# Nanobody replacements against an IS110-like transposase domain

A glycine just past the end of a helix marks this site on the target, a transposase IS110-like N-terminal domain-containing protein from Bacillota. Around it lie hydrophobic side chains, an aspartate and an asparagine. The binder is a 121-residue nanobody. All structures and changes in binding described here come from computational prediction, and none is measured in the laboratory.

Target sequence: MFYIGVDIAKNNHEASIIDSNGKLVSESFSFSNSIRGLEKFQKFISSFSIDFNNCIIGMEATGHYWLSLYSFLIDLGFSCIVINPIQSDAFRKMYIRQTKNDSVDSFVIAQILRFGEFSVSHFSDEDTFALRNSF

Starting nanobody: EVQLVESGGGLVQAGGSLRLSCAASGRGFSTYFIGWFRQAPGKERTFVARISWSGSSTYYADSVKGRFTISRDNAKNTVYLQMNSLKPEDTAIYYCAALRGGTTPPFVDYWGQGTQVTVSS

Computed backbone of the complex, before any changes:
């Protein structure tokens, strides 16, 4: 199982891929928030023999800039998790404190996914409803 | 949570057709792929087909391509599996499923109760 964290921004996104042991597969990958950039991202993850059956992709629901990527990945059949920013911020602070490592946001999101079966199961019904129905 | 209720199973002769229905209810089902798995006696559950919330993305197991069609009626919150040209090897319990993605059981968050399909020769 691979875990892919995406740091969402207006013009460019940044992705980190970790394996099941929590280790980076490659350096982080930057891609534009455009059809061409999304296709480059798909090609990049495919180069590691990653497909919709062996990965989970996650991002934060800040603003509206994640919607294009989410829709693109869903249409391809990927498992996409949209994480509450309050919960991801809490995990980020705890992760930095315990590891003493100033990690990039996309890597932290990927680690939330790797530990996320416990984190996602702790989402409230209100948070789950917001993720599933707000958009 | 999502609730899934299957219907439309039964006995049919080889070459015949059946349409399975899966009625979805509860919160958040619109963010799932809805799909079908089947389990033959003594076998594991295997993927049949899935459809995205919008209906724009469908995916089929190779064994059913060209014979089965998955569709969605969002007004009724119901997913259909039209099964044509049925074969005895299609005999199984058919389960409706709500998937996050992929085509394997670990991606399924919610299962229906199952409906029996029996194809006689």
């Amino acid at each position: 199982m691979f875990y892919i964290g995406v740091d969402i921004a207006k013009n460019n996104h940044e992705a980190s891929i970790i394996d099941s042991n929590g280790k980076l597969v490659s350096e982080s990958f930057s891609f534009s928030n455009s059809i061409r950039g999304l296709e480059k991202f798909q090609k990049f993850i495919s180069s590691f023999s990653i497909d919709f059956n062996n990965c989970i992709i996650g991002m934060e629901a800040t603003g509206h800039y994640w919607l294009s990527l989410y829709s693109f990945l869903i249409d391809l059949g990927f498992s996409c998790i949209v994480i509450n920013p309050i919960q991801s911020d809490a995990f980020r602070k705890m992760y930095i404190r315990q590891t003493k490592n100033d990690s990039v946001d996309s890597f932290v999101i990927a680690q939330i996914l790797r530990f996320g079966e416990f984190s996602v199961s702790h989402f409230s019904d209100e948070d789950t409803f917001a993720l599933r129905n707000s958009f | 949570e999502v609730q899934l209720v299957e219907s439309g199973g039964g006995l049919v002769q080889a070459g015949g057709s059946l349409r399975l229905s899966c009625a979805a209810s509860g919160r958040g089902f619109s963010t799932y792929f809805i799909g079908w798995f089947r389990q033959a006696p003594g076998k594991e559950r295997t993927f049949v087909a899935r459809i995205s919330w919008s209906g724009s993305s469908t995916y089929y197991a190779d064994s059913v391509k060209g014979r089965f069609t998955i569709s969605r009626d969002n007004a009724k919150n119901t997913v259909y599996l039209q099964m044509n040209s049925l074969k005895p090897e299609d005999t199984a319990i058919y389960y409706c499923a709500a998937l996050r993605g992929g085509t394997t059981p670990p991606f399924v968050d919610y299962w229906g109760q199952g409906t029996q399909v029996t194809v006689s020769s």

Residues are numbered sequentially along each chain, without an antibody numbering scheme. Each design makes one replacement in the parent sequence, meaning the best sequence so far, and is compared with it.

## The flanks of CDR1 and CDR3

Arg27Phe, in the binder's CDR1, is expected to reduce affinity sharply. Arg27 has no steady contact with the target, yet the phenylalanine variant cannot be placed with confidence. The contacts do not explain this loss, and arginine stays.

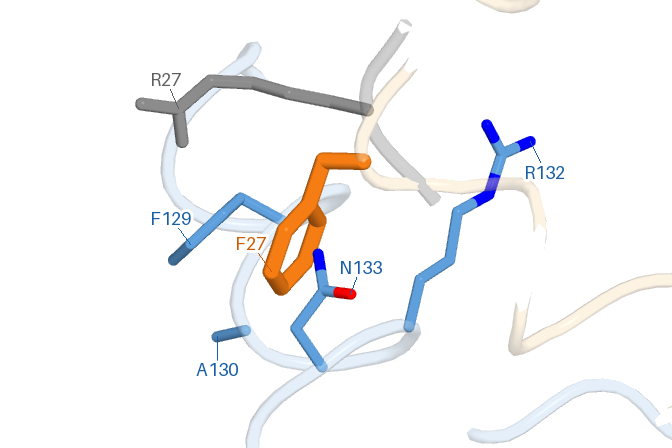
Arg27Phe near target Phe129, Ala130, Arg132 and Asn133, with the old side chain in gray, the new one in orange and target residues in blue. Each close-up shows one of several predicted models, with close polar atoms joined by dashes; the text counts only contacts that most of the models share.

With Tyr110Asp, at the end of CDR3, expected affinity falls steeply. The tyrosine makes no lasting target contact, and the aspartate variant has no reliable pose. The aromatic ring may support the loop from within the nanobody, a job that a small charged group would do poorly.

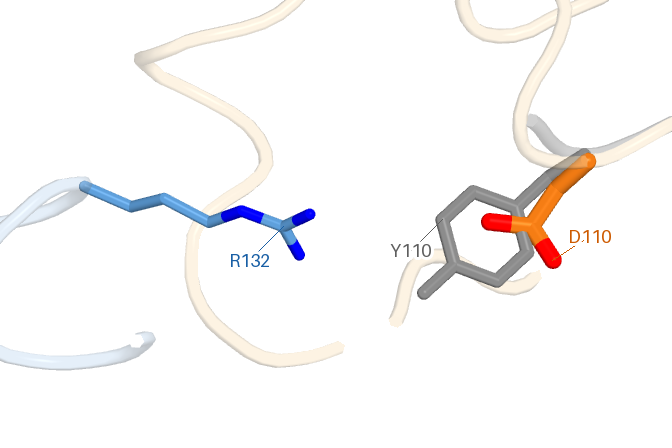
Tyr110Asp beside target Arg132.

## The surface from Phe52 to Gly77

Phe33Leu, in CDR1, is expected to reduce affinity greatly. The binder's Phe33 rests against target Ile74 and Gly77, whereas leucine yields no dependable complex. Glycine leaves its backbone exposed, and a flat ring probably covers that surface better than a branched chain can.

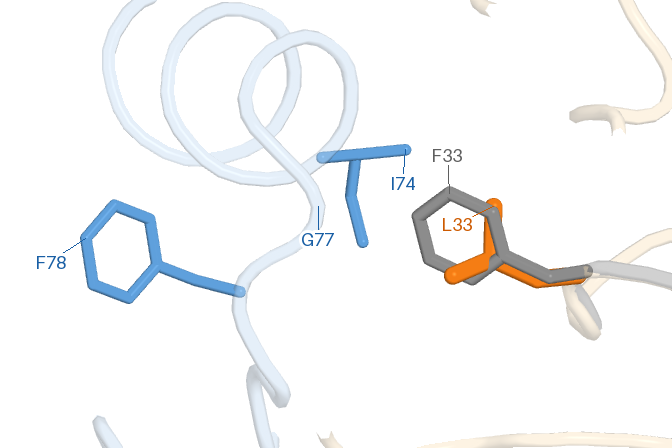
Phe33Leu with target Ile74, Gly77 and Phe78.

For Thr103Gln in CDR3, the prediction is a large drop in affinity. The binder's Thr103 lies against target Phe52 and hydrogen bonds to Asn53 through both its backbone and its side chain. With glutamine, the pose becomes uncertain. Its amide can form hydrogen bonds, but may reach too far to stand in for the threonine hydroxyl.

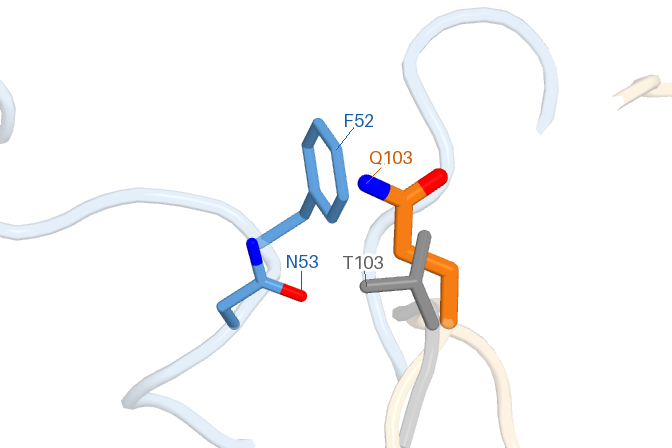
Thr103Gln with target Phe52 and Asn53.

Pro106Tyr, further along CDR3, is expected to enhance affinity. Proline has no steady contact here, while tyrosine packs against the target's Met1. The longer aromatic side chain plausibly adds a favorable contact with the flexible, nonpolar methionine. Tyr106 enters the parent sequence.

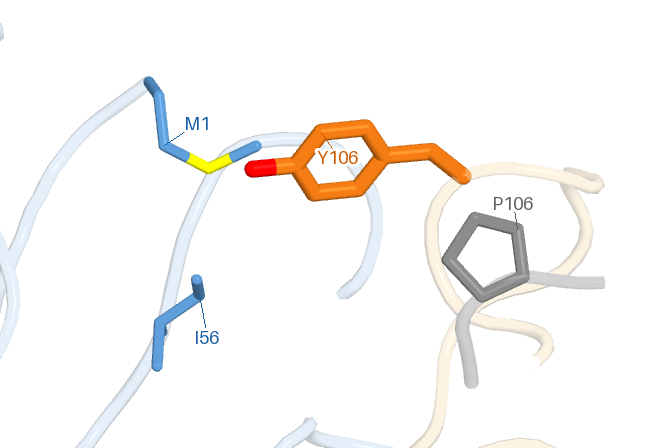
Pro106Tyr with target Met1 and Ile56.

The replacement Thr103Ile is expected to reduce affinity severely. The threonine's contacts with target Phe52 and Asn53 give way to an unresolved binding mode. Isoleucine keeps the branched shape but is larger and has no hydroxyl, which suggests that nonpolar packing alone is not enough here.

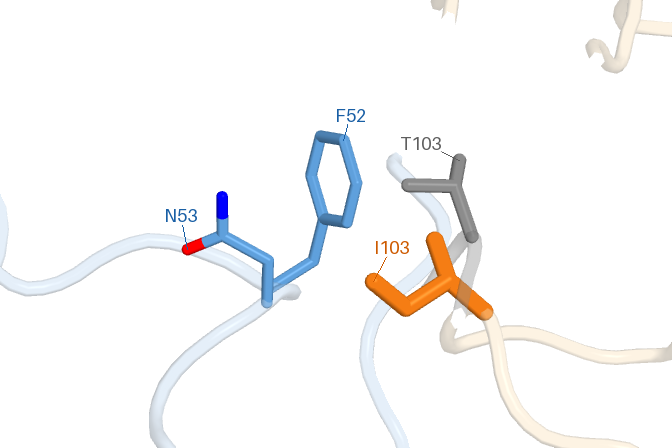
Thr103Ile with target Phe52 and Asn53.

## CDR1 and the approach to Gly77

Phe29Ala, in CDR1, is expected to enhance affinity. Neither side chain makes a steady contact with the target, so the contacts leave the gain unexplained. Removing the bulky ring may let the loop settle differently. Ala29 joins Tyr106 in the parent sequence.

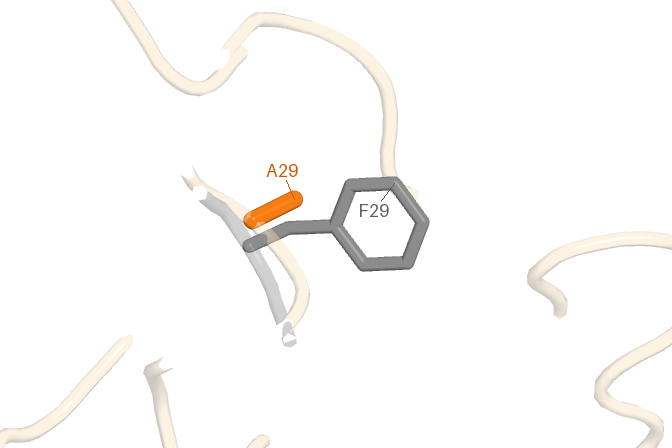
Phe29Ala, with no target residue close enough to be drawn.

Phe33Val lowers expected affinity by a wide margin. The phenylalanine's packing on target Ile74 and Gly77 is not replaced by any trustworthy arrangement. Valine, like leucine, is hydrophobic, so the two results point to a need for the size or flatness of the ring.

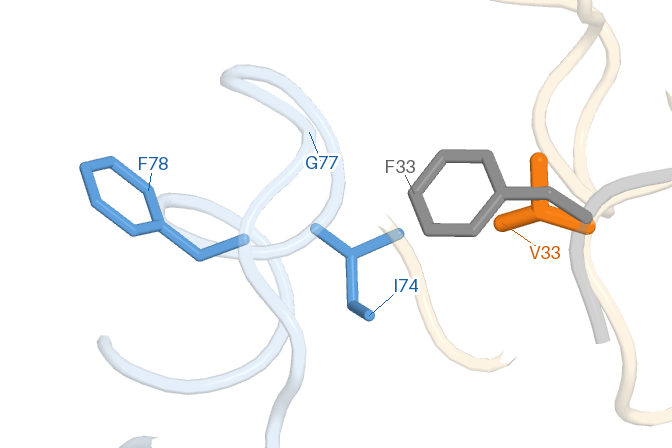
Phe33Val with target Ile74, Gly77 and Phe78.

Gly101Ser, in CDR3, is expected to reduce affinity substantially. The binder's Gly101 only grazes target Gly77, Phe78 and Ser79, and the serine variant does not dock convincingly. Even a small side chain may crowd this close approach, or the loop may need a backbone shape that favors glycine.

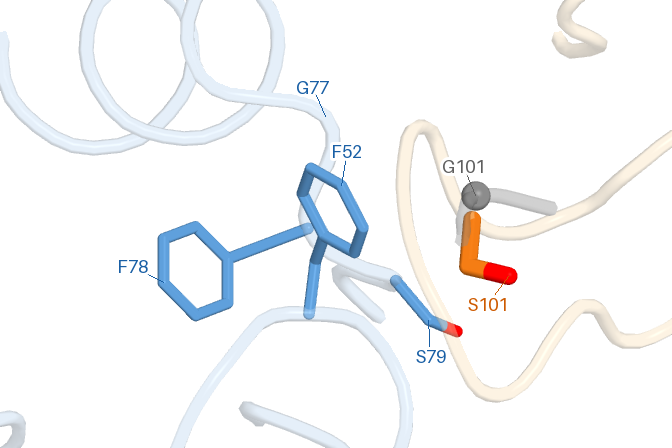
Gly101Ser with target Phe52, Gly77, Phe78 and Ser79.

## The helix and the edges of the site

With Thr31Ile in CDR1, a large reduction in affinity is expected. Threonine just brushes target Tyr70, and isoleucine packs against it more fully. However, the nanobody shifts on the target, and its Ser56 loses a hydrogen bond to target Asp75. The added hydrophobic contact appears to cost more elsewhere than it gains locally.

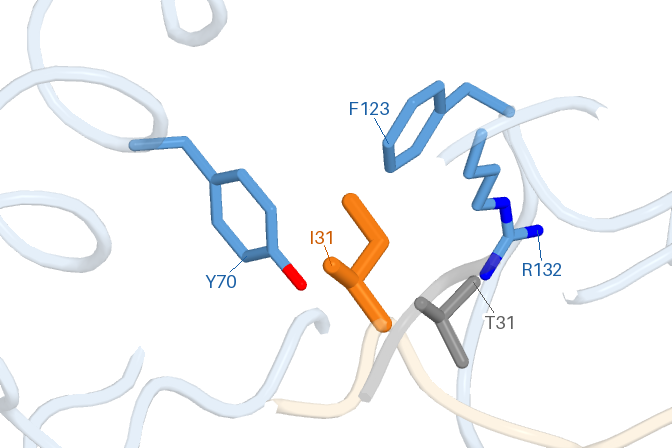
Thr31Ile with target Tyr70, Phe123 and Arg132.

Tyr106Val, in CDR3, is expected to reduce affinity. Tyrosine reaches target Met1, but valine has no steady contact. The binder's neighboring Phe107 now touches Met1, evidently without making up the difference. Both proline and valine fare worse than tyrosine, consistent with a need for reach at this position.

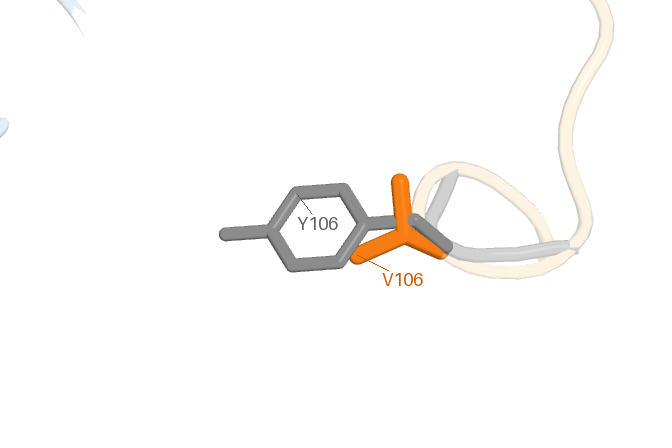
Tyr106Val, with no target residue close enough to be drawn.

Expected affinity declines with Tyr59Trp in CDR2. Both rings pack against target Phe52, and in the variant the binder's Arg50 also contacts target Gly77 and hydrogen bonds to its backbone. These additions do not account for the decline, though the larger indole may fit less comfortably. Tyrosine is retained.

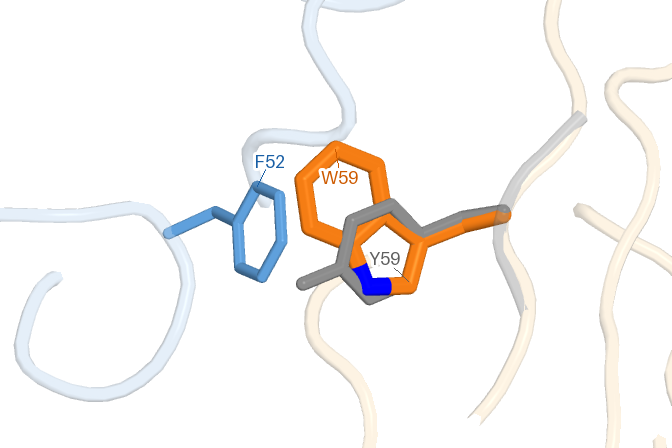
Tyr59Trp beside target Phe52.

Ser57Tyr, also in CDR2, is expected to reduce affinity heavily. Serine sits against target Asp75 and hydrogen bonds to its backbone. Tyrosine packs against both Ile74 and Asp75, but that bond disappears, as does the one from the binder's Ser56 to Asp75. Broader packing seems a poor exchange for these short polar contacts.

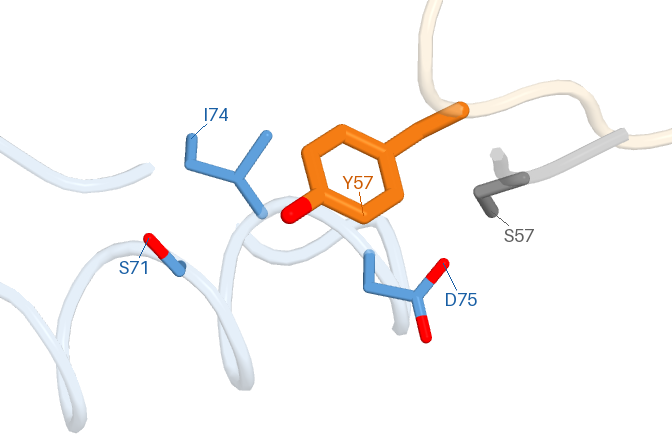
Ser57Tyr with target Ser71, Ile74 and Asp75.

## Hydrogen bonds to Gly77, Asp75 and Asn53

Gly102Thr, in CDR3, brings a steep fall in expected affinity. The binder's Gly102 forms a backbone-to-backbone hydrogen bond with target Gly77, while the threonine variant has no well-defined pose. Two glycines can bring their main chains very close, and a branched side chain probably obstructs that approach.

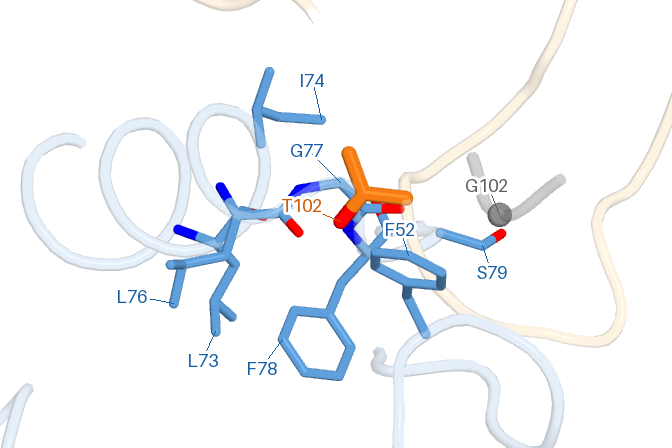
Gly102Thr with target Phe52, Ile74, Gly77 and neighboring residues.

Ser56Pro, in CDR2, is expected to reduce affinity. Serine hydrogen bonds to target Asp75, whereas proline makes no lasting contact. Proline has neither a hydroxyl nor a backbone NH to offer a carboxylate, so the missing bond is a likely cause.

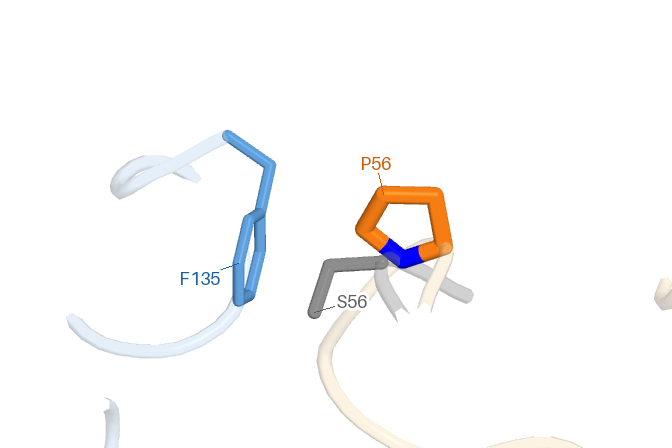
Ser56Pro near target Phe135.

For Thr103Lys in CDR3, expected affinity is far below that of the parent sequence. Threonine engages target Phe52 and Asn53, but lysine leaves the nanobody without a credible placement. Glutamine, isoleucine and lysine differ widely in chemistry, yet all are larger than threonine and lack its hydroxyl. Either feature, or both, could explain their shared result.

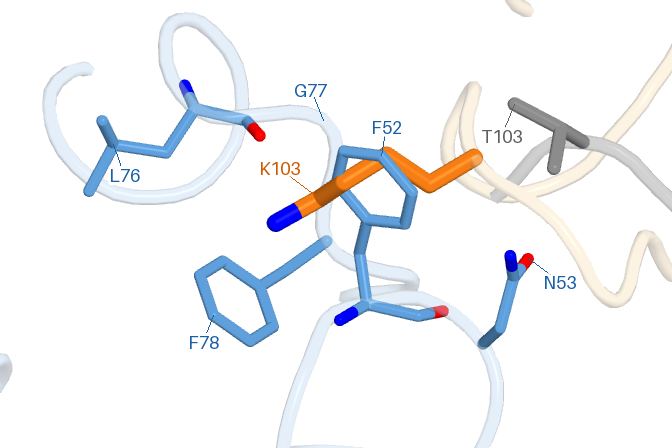
Thr103Lys with target Phe52, Asn53, Leu76, Gly77 and Phe78.

## The complete interface

The best design overall carries Phe29Ala and Pro106Tyr. It is expected to enhance affinity greatly relative to the starting nanobody, although the predicted interface is only moderately confident. It keeps the original contacts and adds one with target Met1.

Final nanobody: EVQLVESGGGLVQAGGSLRLSCAASGRGASTYFIGWFRQAPGKERTFVARISWSGSSTYYADSVKGRFTISRDNAKNTVYLQMNSLKPEDTAIYYCAALRGGTTPYFVDYWGQGTQVTVSS

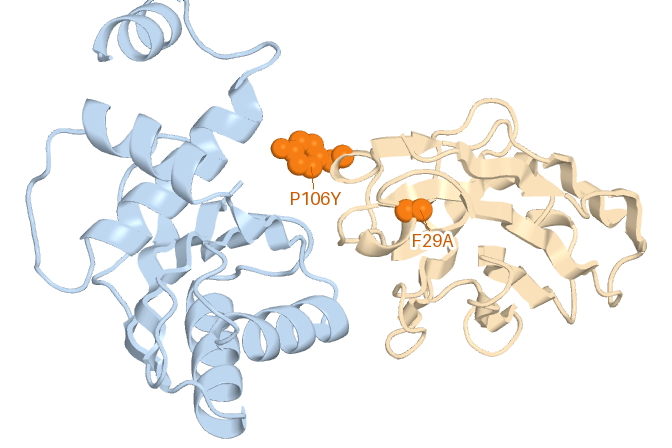
The whole final complex, with the target in pale blue, the binder in pale orange and the Phe29Ala and Pro106Tyr side chains as orange spheres.

## What the target asks of a binder

The predictions favor a close fit around target Gly77, with the binder's Phe33 ring covering it and Ile74, and with glycines at CDR3 positions 101 and 102. They favor small hydroxyl side chains at the polar contacts: binder Ser56 and Ser57 at target Asp75, and binder Thr103 at target Asn53.

Aromatic residues complete the modelled interface. Binder Tyr59 is preferred to tryptophan against target Phe52, and binder Tyr106 reaches target Met1. The binder's Phe107 lies against target Asn53 and Ser79, though no replacement tests it. Away from the steady contacts, the predictions favor Ala29 and the original Arg27 and Tyr110.

They weigh against smaller aliphatic residues at binder position 33, side chains on the two CDR3 glycines, larger residues at 103 and proline at 56. Added bulk at 31 or 57 is also disfavored, since the extra packing comes with lost hydrogen bonding to target Asp75.